An arginine on a strand of the target, a PilZ domain-containing protein, marks this site: the starting minibinder lays a tryptophan against it and reaches it with backbone hydrogen bonds from a loop. Nearby, the strands of the 87-residue binder cross a target helix bearing small, aliphatic and charged residues.

Target sequence: MDEIQRLGELLTANQRHEEHKHQQFHTGLGQWQASILKLYEQIEIWLKPLTASGQIAVEYEPHLAQSKGYPDENSPFRTQRMTLTIAGRQVALIPDAMGPKGSVSISATGLSLHAQEQVSLSCVDATQGVQWMEKKRIGVKESEAVPFTADHFARQLQALVPGSPV

Starting binder: GRDIERIRFRVDDIRLVAEKRANDDDGFSFYELRLTDDDGRRWDANLILFVRRDDDGDRVYRIYIFIWEEGDDDFYQVMLELIERRR

Here is the predicted structure of the unmutated complex.
Amino acid sequence: MDEIQRLGELLTANQRHEEHKHQQFHTGLGQWQASILKLYEQIEIWLKPLTASGQIAVEYEPHLAQSKGYPDENSPFRTQRMTLTIAGRQVALIPDAMGPKGSVSISATGLSLHAQEQVSLSCVDATQGVQWMEKKRIGVKESEAVPFTADHFARQLQALVPGSPV
Amino acid sequence: GRDIERIRFRVDDIRLVAEKRANDDDGFSFYELRLTDDDGRRWDANLILFVRRDDDGDRVYRIYIFIWEEGDDDFYQVMLELIERRR
């Protein structure tokens, strides 16, 4: 009798543990998704005068991110990618696979005229809230992370426009 | 205002409930829901609600819906925007 009751208690505890793991995963997925969409909303706000005039086009496409690091997940994670068209060039902000606890990374293509320079964005918790940071990488060399702000992004876009000052 | 923990709506005699799974302090909320259509097909959806105020002080709701048939990698994306005018 007492050992059967103990078995039942262990089975109940195991079920609660599995339910907790399941809930943590879905919470992380929601945070990952929200972080991506929030960044895109912020970029739309920054660029509104230029998108309203038609000087920059913004498009979104369905995007499947792989479930890397989540061995129990058979399906990819569903979100969107952003593509900006400016001066005949395309800049794409493409979500990477979801990281631990829903951490987010974005691969930015087309922000550099140097084809081998890789630009990435990641979100960090700061004392004043969530902060997006940008890093650049060429081969094994990686820049220090810098705040990804409206002015920073605008200067990068300016460099893509033919005839801009050096 | 109170946080929205659950969204309920009705399609014919079917009650649908989206369960909140995550939120943040910037007005984003994430919900998951499951439904069965009239042909008996099962669907999954992620719903993201963004609530903010614009420059005029109007409350803006933006809703992203990613919806797919169960087991399908392909999905549909819908965005809805609602503006609540107080003036």

All structures and outcomes here are predictions from a structural model, plausible but not verified by experiment. Each design changes the binder of the baseline, meaning the best design so far.

## Design 1: W68V

W68V replaces the tryptophan that rests against target Arg78. The predicted effect is strongly negative, and the change is dropped. The binder can no longer be placed with confidence. A short, branched valine probably cannot replace the broad ring face that tryptophan offers an arginine.

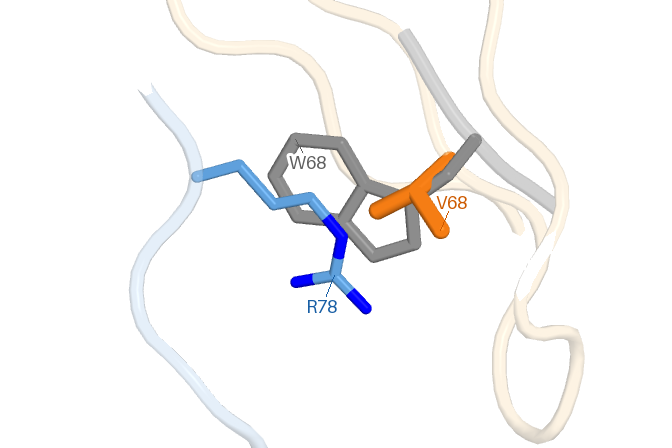
W68V, laid onto the baseline pose, is shown by target Arg78, with the old side chain gray, the new one orange and the target blue. Only one of the repeated predictions is pictured each time, with dashes for its possible hydrogen bonds; the text follows the consensus of the predictions, so the two can differ.

## Design 2: D73N

Binder Asp73, in a loop, touches target Pro76 and makes a backbone hydrogen bond to target Arg78; D73N removes its charge. The change is predicted to be harmless but no advance, so the baseline stands. Asn73 keeps the proline contact without the hydrogen bond, suggesting that neither this bond nor the charge is essential.

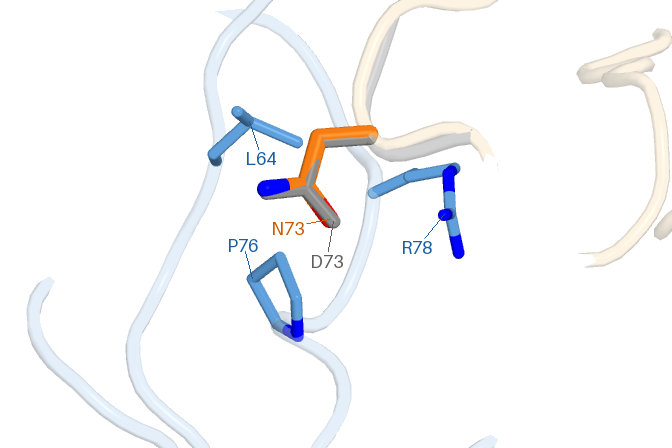
D73N is shown with target Leu64, Pro76 and Arg78.

## Design 3: F66S

F66S removes a ring that meets target Gln33, Leu37 and Thr79. This is computed to be unfavorable and is not kept. Ser66 makes no lasting contact, although binder Gln77 gains a hydrogen bond to the target's Thr79 backbone. Serine is probably too small to bridge the target's helix and strand.

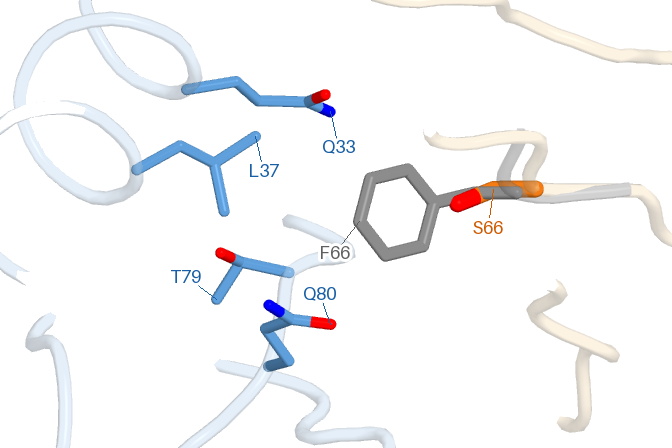
F66S is shown with target Gln33, Leu37, Thr79 and Gln80.

## Design 4: F66L

F66L puts an aliphatic side chain in place of the same ring beside target Gln33, Leu37 and Thr79. The design is inferior by the score, and Phe66 stays. Leu66 touches target Arg78 instead, and binder Arg62 loses its salt bridge to target Glu44. Taken with serine, this suggests that the ring's reach and shape matter beyond hydrophobicity alone.

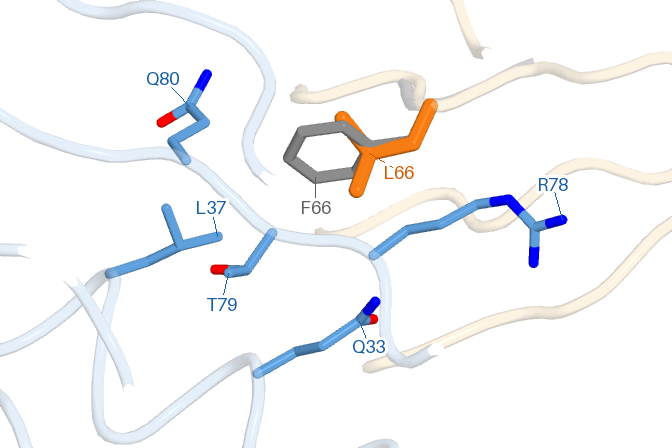
F66L is shown with target Gln33, Leu37, Arg78, Thr79 and Gln80.

## Design 5: F75S

F75S alters a loop residue nestled among target Pro62, His63, Leu64 and Arg78. It is predicted to impair binding severely and is discarded. No reliable pose emerges. The ring likely anchors the loop on the target's strands, covering surface that a small polar group cannot.

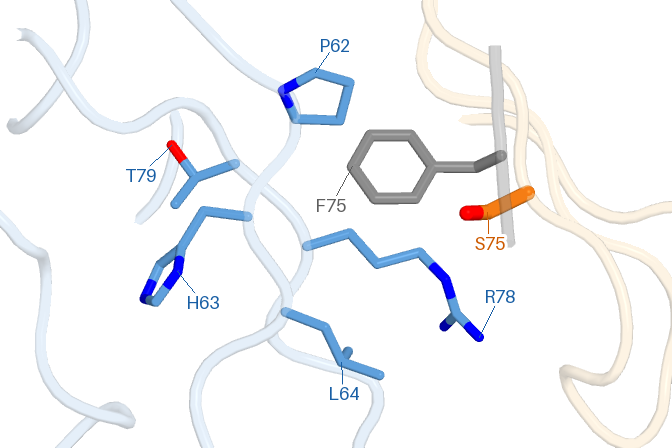
F75S is shown with target Pro62, His63, Leu64, Arg78 and Thr79.

## Design 6: F30T and F75E

F30T replaces a ring lying over target Leu29 and Gly30, while F75E puts an acid where phenylalanine meets target Pro62, His63, Leu64 and Arg78. The pair is computed to be highly unfavorable, and neither is kept. The binder's placement is again uncertain. Losing Phe75 could suffice, judging by F75S, so the effect of Thr30 remains unknown.

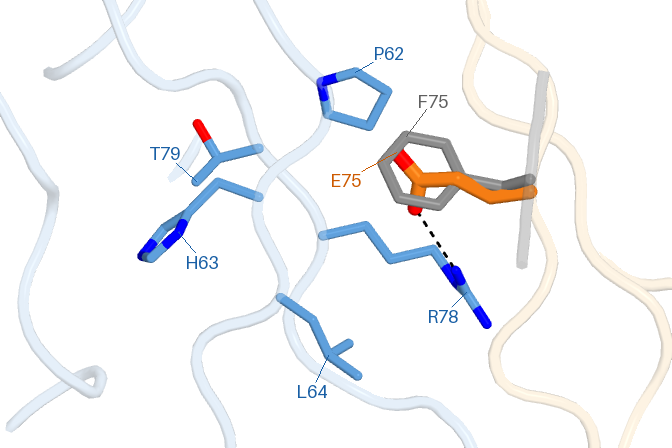
F75E is shown with target Pro62, His63, Leu64, Arg78 and Thr79.

## Design 7: D44R and I48W

D44R reverses a charge that has no stable target contact, and I48W enlarges a residue touching target Gln33 and Leu37. The predicted effect is positive, and both enter the baseline.

Trp48 spreads across target Leu29, Gly30, Gln33, Ala34 and Leu37 and hydrogen-bonds to the Gly30 backbone, while binder Arg44 finds no regular partner. Other contacts shift, and binder Asp26 loses its salt bridge to target Lys38. Glycine and alanine leave a shallow spot on a helix that plausibly suits a flat indole, though the changes are not tested separately.

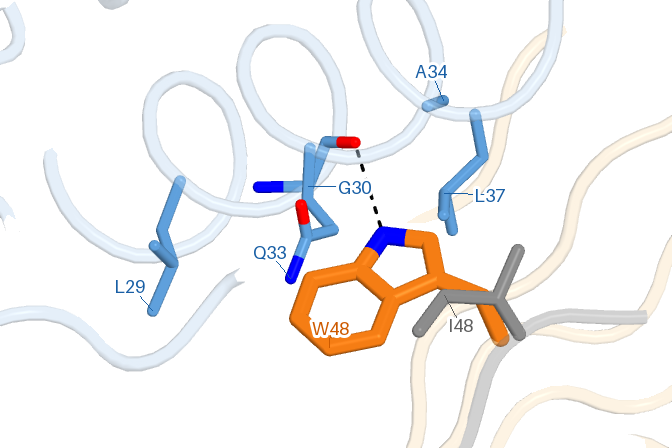
I48W is shown with target Leu29, Gly30, Gln33, Ala34 and Leu37.

## Design 8: F28I

F28I replaces a ring that now lies along target Gly30, Gln31 and Ala34. The predicted effect is about neutral, and Phe28 remains. Ile28 contacts target Ala34 and Lys38, and binder Asp24 and Asp26 gain salt bridges to that lysine. These may offset the lost ring contacts.

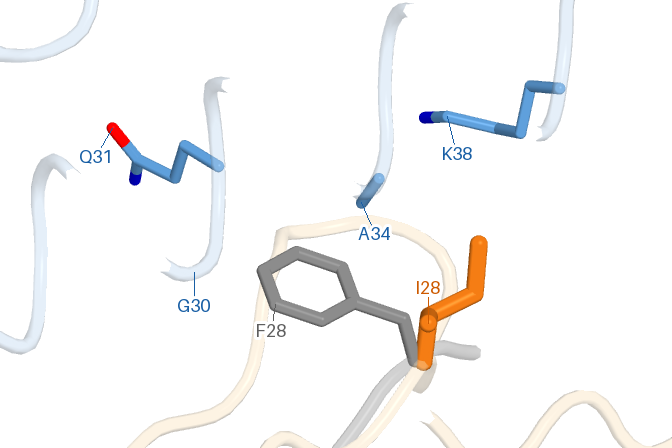
F28I is shown with target Gly30, Gln31, Ala34 and Lys38.

## Design 9: F50L

F50L trims a side chain that sits against target Ala34, Leu37 and Lys38. The change is predicted to improve binding and is carried forward. Leu50 still touches target Leu37 and Lys38 but adds nothing new, so the contacts do not explain the gain.

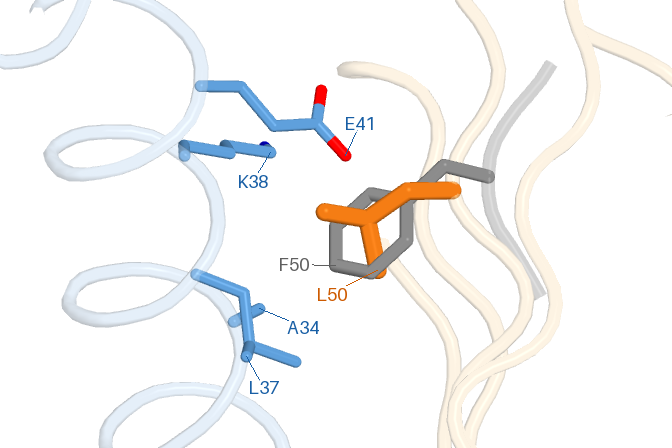
F50L is shown with target Ala34, Leu37, Lys38 and Glu41.

## Design 10: L50A and R62M

L50A shortens the leucine beside target Leu37 and Lys38, and R62M removes an arginine that leans on target Glu41 and forms a salt bridge with target Glu44. By the score this design is far inferior, and the baseline holds. It yields no trustworthy pose. Lost hydrophobic contact, lost charge pairing or both could be responsible.

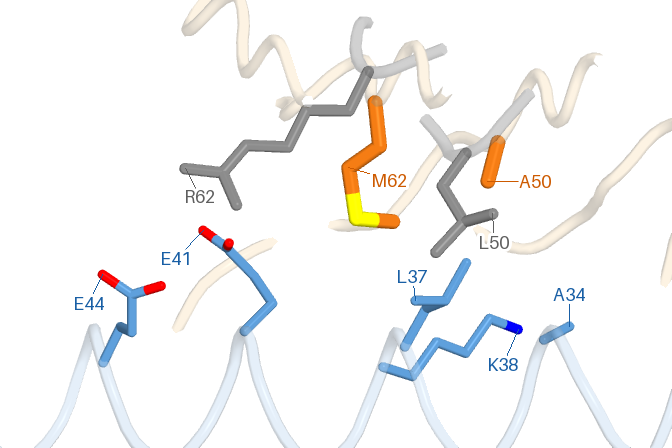
L50A and R62M are shown with target Ala34, Leu37, Lys38, Glu41 and Glu44.

## Design 11: F30Y and W48N

F30Y adds a hydroxyl to the ring touching target His26, Leu29 and Gly30, and W48N replaces the indole spanning the target helix from Leu29 to Leu37. Together they are predicted to be harmful and are set aside. Tyr30 retains target Leu29 and Gly30, whereas Asn48 reaches only target Leu37 and lacks the backbone hydrogen bond. Reduced coverage of the helix is a likely cause, but the tyrosine may contribute.

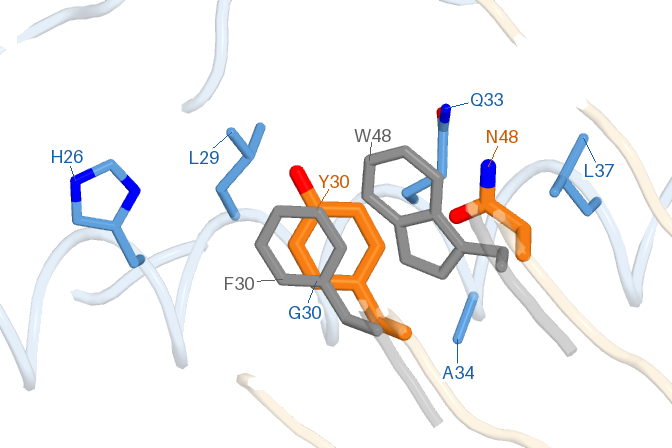
F30Y and W48N are shown with target His26, Leu29, Gly30, Gln33, Ala34 and Leu37.

## Design 12: W68R

W68R swaps the tryptophan against target Arg78 for an arginine. The change is computed to be very unfavorable, so Trp68 stays. The binder adopts a different pose, in which Arg68 has no persistent target contact. Like charges may repel, but since valine also fares badly, loss of the indole is the simpler shared explanation.

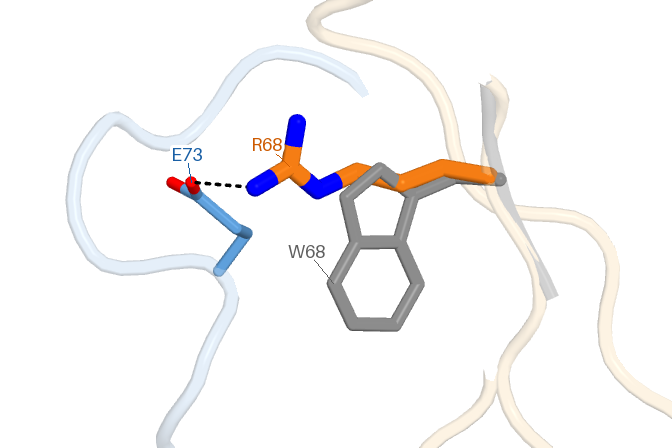
W68R is shown near target Glu73, with the old binder laid onto the new pose.

## Design 13: N46W

N46W places a large ring where asparagine only grazes target Leu29. This is predicted to be helpful and becomes the baseline. Trp46 contacts target Leu29, Phe77 and Arg78, probably filling space between the helix and the strand. Elsewhere, binder Asp26 regains its salt bridge to target Lys38, and binder Val17 takes over from Arg21 and Phe30 in touching target His26.

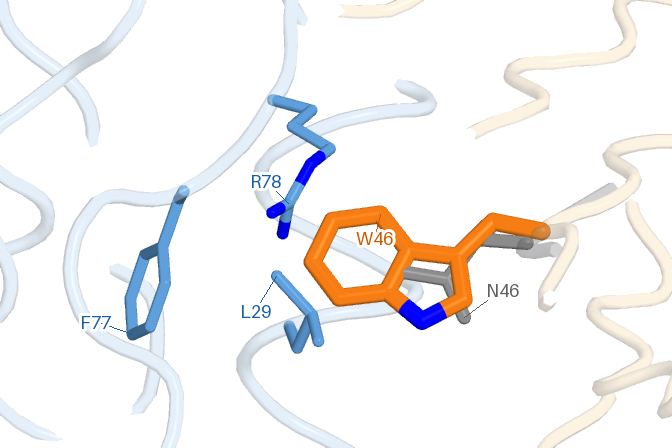
N46W is shown with target Leu29, Phe77 and Arg78.

## Design 14: R21Y

R21Y replaces an arginine that now has no consistent contact with the target. Predicted binding is essentially unchanged, and the change is not adopted. Tyr21 is equally unengaged, which probably accounts for the result, although binder Leu50 loses a contact with target Ala34.

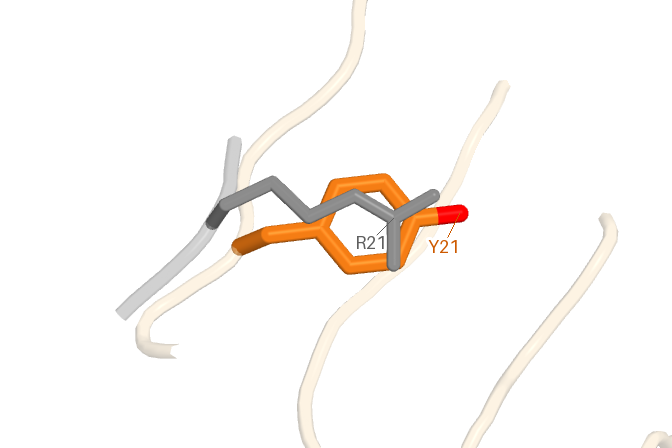
R21Y is shown with no target residue close enough to draw.

## Design 15: Q77F

Q77F exchanges a glutamine touching target Pro62 for an aromatic residue. The predicted effect is negative, and the binder keeps Gln77. The new ring meets target Gln80 instead. Among other shifts, the salt bridge from binder Asp26 to target Lys38 disappears, while hydrogen bonds to target Gln23 and Glu41 appear. These mixed changes offer no clear cause.

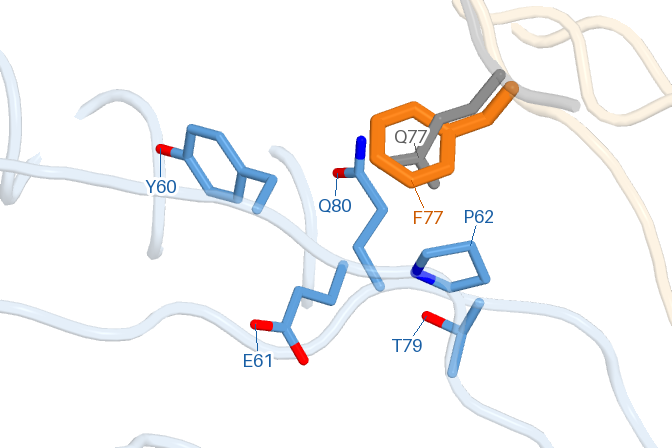
Q77F is shown with target Tyr60, Glu61, Pro62, Thr79 and Gln80.

## What the target wants

The best design carries D44R, N46W, I48W and F50L. It is far superior to the start by the score, and its interface is predicted with confidence.

Final binder: GRDIERIRFRVDDIRLVAEKRANDDDGFSFYELRLTDDDGRRWRAWLWLLVRRDDDGDRVYRIYIFIWEEGDDDFYQVMLELIERRR

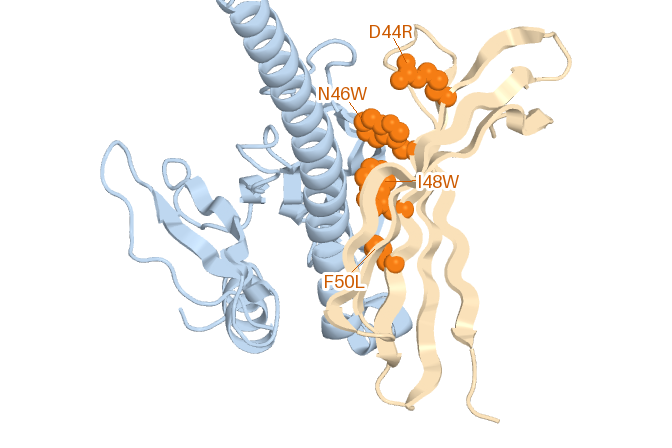
The final complex is shown with the target pale blue, the binder pale orange and side chains that differ from the start as orange spheres.

The predictions favor aromatic rings around target Arg78 and the neighboring strand residues: binder Trp68 against the arginine, Phe75 on the stretch from target Pro62 to Leu64, and binder Trp46 and Phe66 linking the target's strand and helix. Avoid shrinking binder positions 66, 68 and 75, or trading the latter two rings for charges.

Along the helix, the predictions favor a broad ring over target Gly30 and Ala34, as binder Trp48 supplies, and leucine over phenylalanine at binder position 50. The best model also meets target Glu41 with binder Arg52 and Arg62, target Glu44 with binder Arg62, and target Lys38 with binder Asp26. Binder Trp48 and Arg62 look worth preserving, though the evidence for each comes from paired changes. Binder positions 21, 28 and 73 appear more forgiving, each tolerating the one substitution tried with no predicted gain.